# Designing a nanobody against a carboxypeptidase regulatory-like domain

The target is a protein from a Planctomycetales bacterium that contains a carboxypeptidase regulatory-like domain, and the sequence used may be just one domain of it. The binding site combines several strands with a long loop rich in glycine and alanine.

Target sequence: MVIVGCGGSPPKPSTVPVTGTVTYKGQPVEGAAVNFYVDGSPAPSSATTDASGKFALSSFGDKEGAPIGSATVTVTKIQGGAGADPDNPGASASAGEPKNSLPDKYASTMTSPLQFEVKSGDANDFPIDLTD

The binder is a nanobody of 119 residues, numbered sequentially along the chain rather than by an antibody scheme.

Starting design: QVQLVESGGGLVQAGGTLKLSCAASGSTSSIIYMAWYRQAPGKQRELVASINSDGRTYYADSVKGRFTISKDNAENTLYLRMNSLKPEDTAVYYCKAFTLPYGPLLSYWGQGTQVTVSS

Backbone model:
Amino acid sequence: MVIVGCGGSPPKPSTVPVTGTVTYKGQPVEGAAVNFYVDGSPAPSSATTDASGKFALSSFGDKEGAPIGSATVTVTKIQGGAGADPDNPGASASAGEPKNSLPDKYASTMTSPLQFEVKSGDANDFPIDLTD
Amino acid sequence: QVQLVESGGGLVQAGGTLKLSCAASGSTSSIIYMAWYRQAPGKQRELVASINSDGRTYYADSVKGRFTISKDNAENTLYLRMNSLKPEDTAVYYCKAFTLPYGPLLSYWGQGTQVTVSS
């Protein structure tokens, strides 16, 4: 029996790939922060949507996907609060306080209606259509 | 939850320099945006300068070139260095922060610190 020393970091929980697409009023949402709060997981699995509204989750800093289980999902898109943009200096005059451009109900696990099951052996590709 | 406490205000002669501090405590890792506002007597509160989590800054035209905003992430303290002060800079200066915890976007104000610039 070989005993490995305990000087290293603990192993990260197992994950499965998870993807999806975010739309709001039928339009893809670019740059949205998506968080899956999987029951029993020590941290949310997260992503930022691309220009087509598509995302792929990462967990625990660098692990692809999310743990298996039931998840409550939050989605936010924070705009504003940026400083000067060197490629568009005039845009900094409109860089007011940050604002969430999506309905606030999706911003909290306490209010979000978004529930999905992450399953082993499943595609885990979730369409997320946000409404007012 | 975040608490903000401003300090460093006072009376200074025109042309002088002051450095304001805003110490943040609580859930400071969730802060994504901080700003200095000011309110002169009888006027509405106005944005003076801001800084976001990427370190990008904004300055109102009336202070550009004279004021410098900065943030010390290790101390969770926002600064405003004010040079070449003018009587029109007289105001109560307020610190504001926005947080994005697991939940809605929230904002917090400090209590303010008085800056008075004499003739």

All structures and outcomes here are computed, and none has been confirmed by experiment. Each trial changes the reference, meaning the best design so far, and is compared with it.

At the start, the binder's Ile32, Tyr33, Phe98 and Leu105 gather around target Pro98. Binder Tyr37 makes a hydrogen bond to target Glu97, and binder Lys96 forms a salt bridge with it.

## The CDR3 turn and neighboring loops

What does Gly103Ser do in CDR3?

Prediction: It is expected to hurt. Binder Gly103 only grazes target Ala107, and with serine the complex has no reliable modelled arrangement. Glycine permits backbone angles that other residues resist, so this turn may depend on its flexibility. The starting design stays the reference.

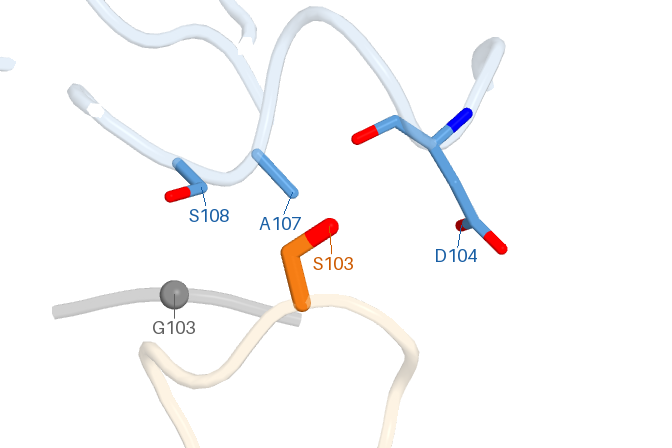
Gly103Ser overlaid on the earlier pose near target Asp104, Ala107 and Ser108, with the old side chain gray, the new one orange and target residues blue. Dashes in these pictures mark polar contacts in a single prediction; only those that persist from model to model count as bonds in the text.

How do Tyr33Lys in CDR1 and Thr57Val in CDR2 fare together?

Prediction: The pair comes out behind and is dropped. Binder Tyr33 lies against target Gly81, Glu97 and Pro98, while binder Thr57 shares a backbone hydrogen bond with target Ala84. The variant cannot be placed with confidence, so its contacts are unknown, and neither change can be singled out.

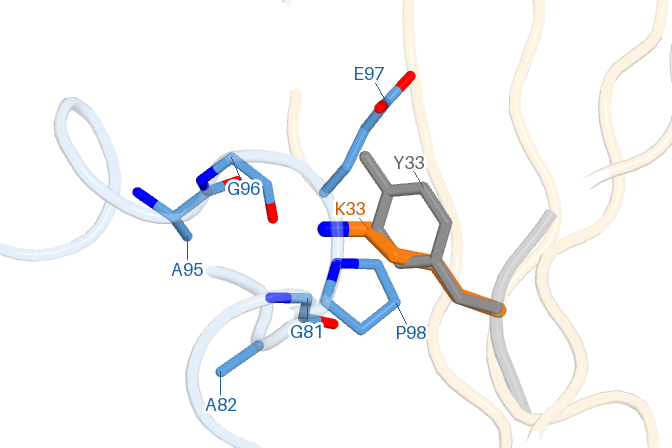
Tyr33Lys overlaid on the earlier pose, with target Gly81, Glu97 and Pro98.

What follows from Tyr58Gly in CDR2 with Leu100Thr in CDR3?

Prediction: Together they are expected to enhance affinity. Binder Tyr58 makes only marginal contact with target Gly83, and the glycine is similarly distant from target Ala84 and Ala93. Binder Leu100 rests on target Ile78, which the shorter threonine merely brushes. Shedding bulk may ease the fit, but the contacts do not explain the gain or show which change supplies it. Both enter the reference.

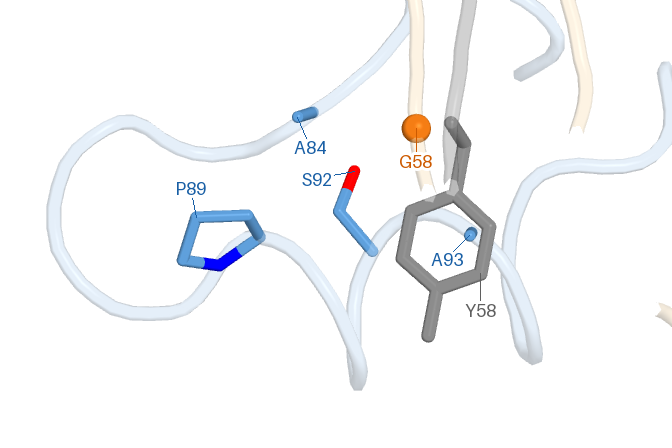
Tyr58Gly beside target Ala84, Pro89, Ser92 and Ala93.

What happens with Pro104Arg in CDR3?

Prediction: This design comes out far ahead and becomes the reference. The proline sits against target Ala107, whereas the arginine hardly reaches it. The new contacts are next door: binder Tyr102 and Gly103 gain backbone hydrogen bonds to target Asn35 and Thr76, respectively. Proline's ring constrains the backbone, so removing it probably lets the turn settle against the target's strands. That may matter more than arginine's charge.

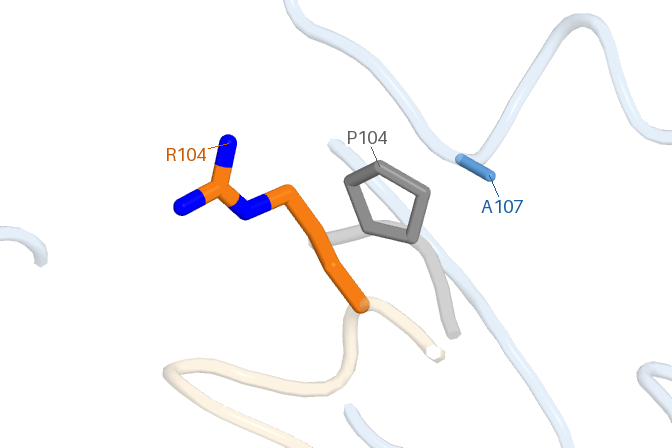
Pro104Arg beside target Ala107.

## CDR1 and CDR2 along the glycine-rich loop

How does the design respond to Tyr33Arg in CDR1?

Prediction: A large reduction in affinity is expected, and the change is discarded. In the reference, binder Tyr33 covers target Gly81, Gly96, Glu97 and Pro98. Arginine might seem a natural partner for the glutamate, but it yields no dependable pose. A long, positive side chain may fit poorly where binder Lys96 already pairs with that acid.

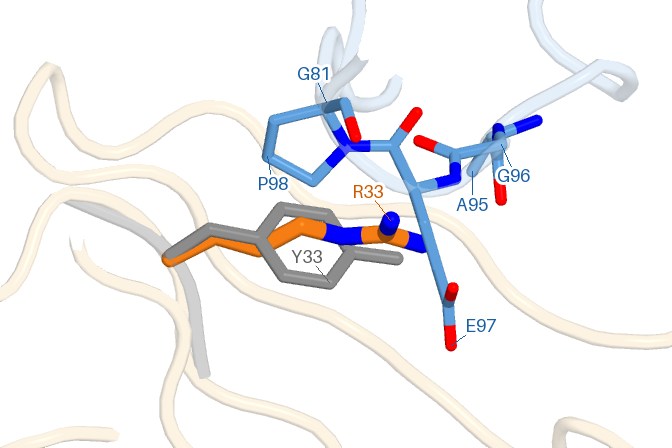
Tyr33Arg overlaid on the earlier pose, with target Gly81, Gly96, Glu97 and Pro98.

What about Tyr33Ile in CDR1 with Leu105Gln in CDR3?

Prediction: The combination falls far behind, leaving the reference as it is. It replaces the same tyrosine with a branched side chain and makes binder position 105 polar, where leucine nestles against target Ile78, Pro98 and Lys99. No trustworthy arrangement emerges. Losing that hydrophobic cover is a plausible cause, though the isoleucine could also be responsible.

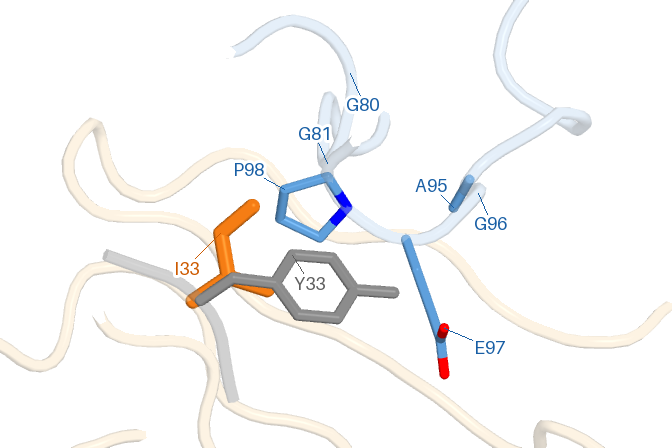
Tyr33Ile overlaid on the earlier pose, with target Gly81, Gly96, Glu97 and Pro98.

What is the effect of Thr57Asp in CDR2?

Prediction: The two designs come out about level. The backbone hydrogen bond from binder Thr57 to target Ala84 disappears, and the aspartate only skims target Gly83. That bond seems to contribute little, perhaps because water can replace it at the edge of the interface. Threonine stays.

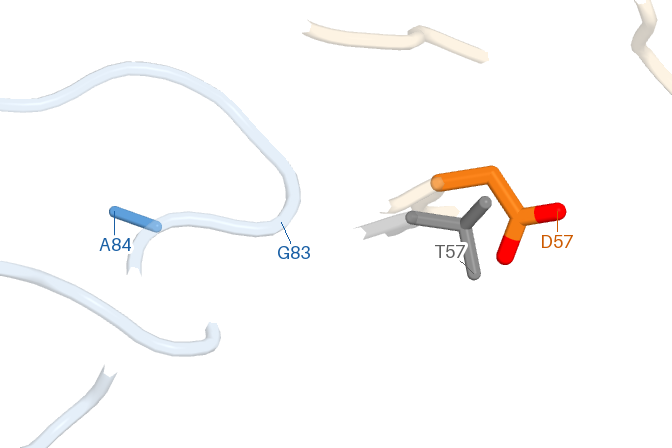
Thr57Asp beside target Gly83 and Ala84.

## The target's strands and adjoining loops

What do Tyr102Gly and Arg104Pro do together in CDR3?

Prediction: They are expected to hurt greatly, and neither is kept. Binder Tyr102 has a backbone hydrogen bond to target Asn35 and leans on target Pro44, while glycine bonds to target Tyr37 instead. Position 104 remains at the fringe of target Ala107. Binder Gly103 loses its bond to target Thr76, and binder Thr100 loses the packing it has by now made on target Ile78. This fits the idea that proline distorts the turn, although the glycine may share the blame.

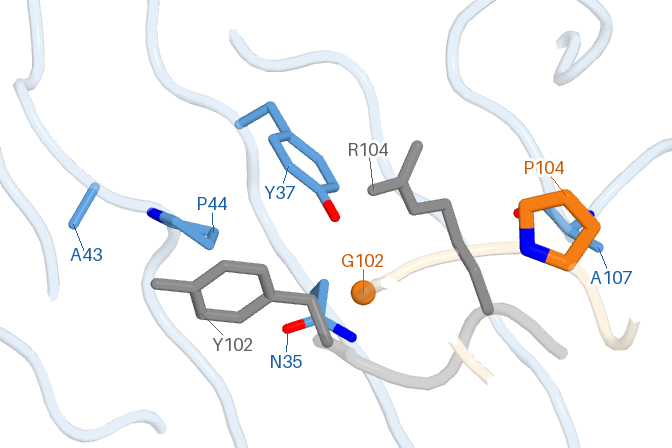
Tyr102Gly and Arg104Pro, with target Asn35, Tyr37, Pro44 and Ala107.

How does Asn52Gly in CDR2 compare?

Prediction: Little change in affinity is expected. Binder Asn52 forms a hydrogen bond with the backbone of target Gly81, whereas glycine is left just within reach of target Ala82. This polar contact with the loop appears dispensable in the current reference, which keeps its asparagine.

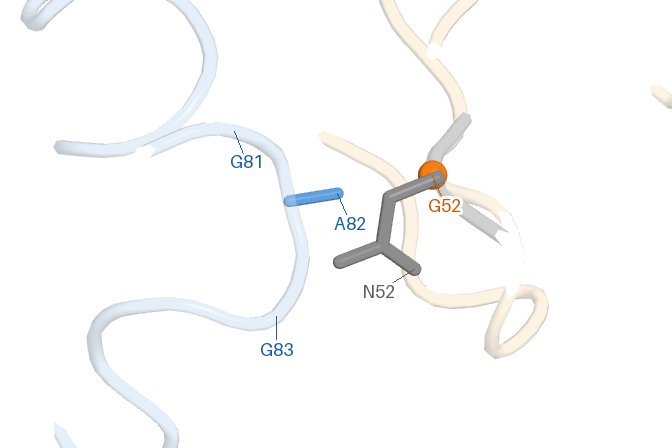
Asn52Gly beside target Gly81, Ala82 and Gly83.

Where does Tyr33Asn in CDR1 leave the design?

Prediction: It comes out ahead and is carried forward. Of the tyrosine's partners, target Gly81, Gly96, Glu97 and Pro98, asparagine keeps only Pro98. Elsewhere, binder Leu47 in the framework now meets target Ala95 and Gly96, and binder Ser50 meets Ala95. A compact, neutral polar residue may let the target loop lie closer to the nanobody's body, which the longer lysine and arginine or the branched isoleucine might not allow.

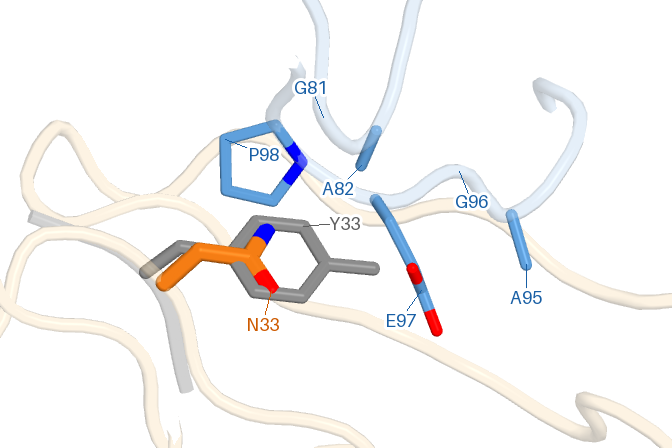
Tyr33Asn beside target Gly81, Ala95, Gly96, Glu97 and Pro98.

What does Tyr102Asn do in CDR3?

Prediction: It is expected neither to help nor to hurt much. The binder's asparagine gives up the ring's contact with target Pro44 but preserves the backbone hydrogen bond to target Asn35. Backbone placement therefore seems more important here than aromatic packing. The reference retains tyrosine.

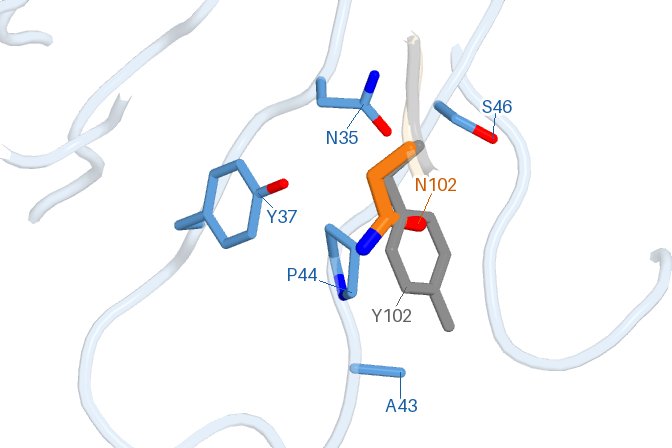
Tyr102Asn beside target Asn35, Tyr37 and Pro44.

How does Arg56Val in CDR2 fare?

Prediction: Affinity is expected to drop, so arginine stays. Valine packs against target Ala82, which the arginine scarcely contacts, but binder Asn52 loses its packing on target Gly81 and its hydrogen bond to the Ala82 backbone. The branched side chain may nudge the loop out of place. Since removing the Asn52 side chain made little difference earlier, those losses may not be the whole explanation.

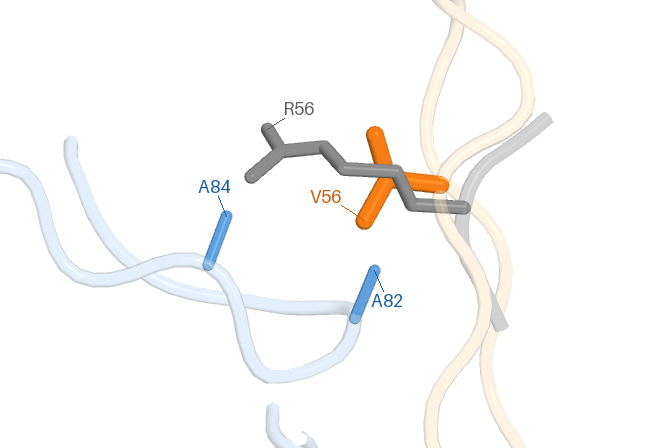
Arg56Val beside target Ala82 and Ala84.

What comes of Tyr102Lys in CDR3?

Prediction: The variant lands far behind and is set aside. Lysine loses both the backbone bond to target Asn35 and the packing on target Pro44, making only faint contact with target Asn35 and Tyr37. Binder Ser50 also leaves target Ala95, and new hydrogen bonds from binder Lys64 to target Ser92 and Ala93 do not compensate. At position 102, the tolerated asparagine keeps the Asn35 bond while the lysine and glycine variants lack it, which suggests that it matters.

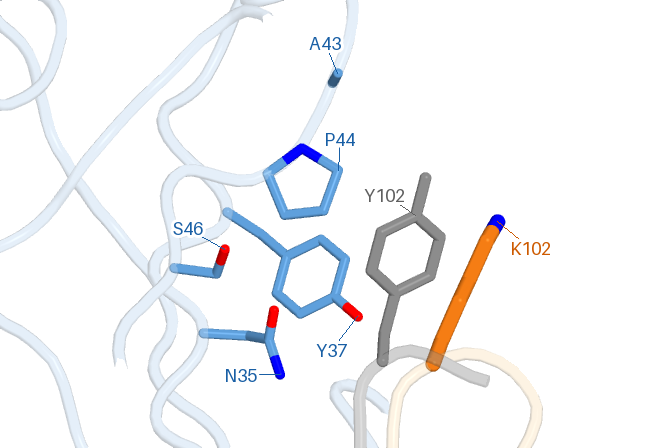
Tyr102Lys beside target Asn35, Tyr37 and Pro44.

## The CDR2 flank

What is the result of Tyr59His in CDR2?

Prediction: The outcome is about the same, and tyrosine remains. Binder Tyr59 makes backbone-to-backbone hydrogen bonds with target Ala93 and Ala95, while histidine sits only loosely by target Ala93, Ser94 and Ala95. The contacts do not explain why losing those bonds costs so little.

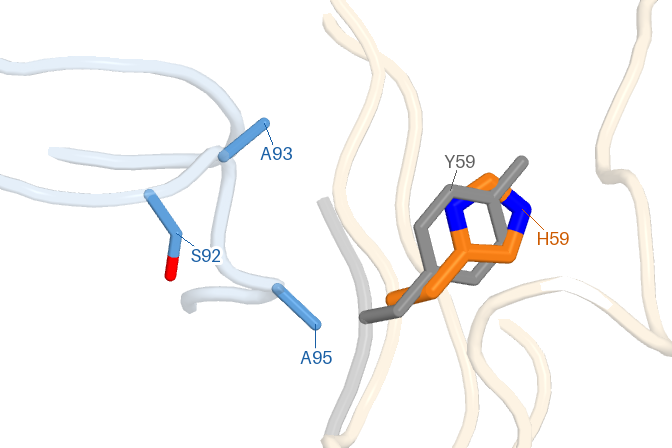
Tyr59His beside target Ser92, Ala93 and Ala95.

What happens with Ser50Trp in CDR2?

Prediction: It is expected to reduce affinity sharply and is not adopted. Binder Ser50 lies against target Ala95 and forms a hydrogen bond with the backbone of target Gly96. Tryptophan bonds to the backbone of target Ala93 and presses on Gly96, but the binder shifts. Binder Leu47 loses target Ala95 and Gly96, and binder Tyr37 no longer packs against target Glu97. The large ring probably occupies space that the target loop needs.

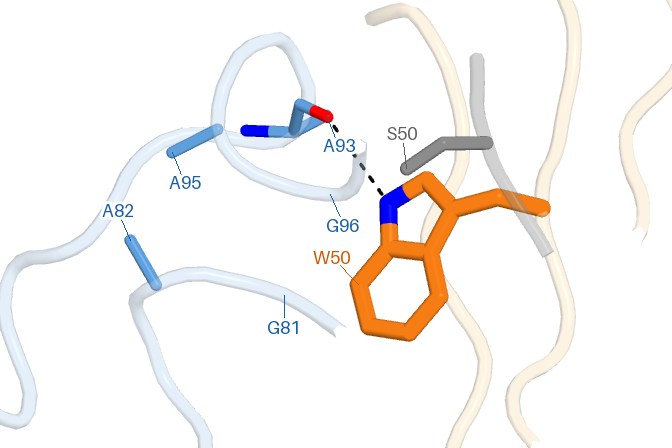
Ser50Trp beside target Ala93, Ala95 and Gly96.

How do Arg56Val in CDR2 and Gly103Ser in CDR3 behave together?

Prediction: They come out far behind, and the reference stands. Valine now rests on target Gly83 in place of arginine's light contact with target Ala82, and serine keeps glycine's backbone bond to target Thr76. Binder Ser50 loses target Ala95, and binder Asn52 loses target Gly81. Valine alone gives a smaller setback on this reference, so serine appears to add a cost, possibly by straining the turn.

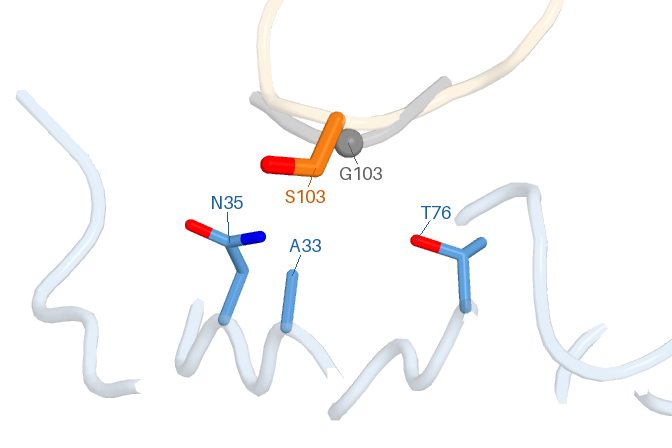
Gly103Ser beside target Ala33, Asn35 and Thr76.

## The whole interface

The best design carries Tyr33Asn, Tyr58Gly, Leu100Thr and Pro104Arg. It comes out far ahead of the start in the prediction, and confidence in its modelled interface is moderate.

Final design: QVQLVESGGGLVQAGGTLKLSCAASGSTSSIINMAWYRQAPGKQRELVASINSDGRTGYADSVKGRFTISKDNAENTLYLRMNSLKPEDTAVYYCKAFTTPYGRLLSYWGQGTQVTVSS

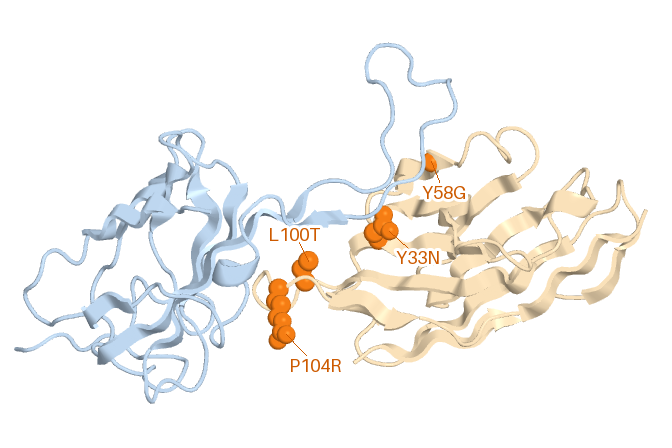
The final complex, with the target pale blue, the binder pale orange and side chains that differ from the start as orange spheres.

## What this target wants from a binder

The predictions favor a core built around target Glu97 and Pro98. Binder Tyr37 and Lys96 supply a hydrogen bond and a salt bridge to the glutamate, while binder Ile32, Phe98 and Leu105 give the proline hydrophobic cover. These persist in the final model, though none is tested alone.

Along target Ala95 and Gly96, the predictions favor leaving room: a compact, neutral asparagine at binder position 33 and a small serine at 50, with Leu47 packing alongside. Glycine at 58 and threonine at 100 are favored as a pair. In CDR3, they favor a turn that offers backbone hydrogen bonds to target Asn35 and Thr76, with tyrosine or asparagine at 102, glycine at 103 and arginine rather than proline at 104.

Binder positions 52, 57 and 59 each tolerate the single change tried alone there. The predictions argue against a long positive side chain at 33 or 102, a bulky ring at 50, valine at 56, serine at 103 and proline at 104.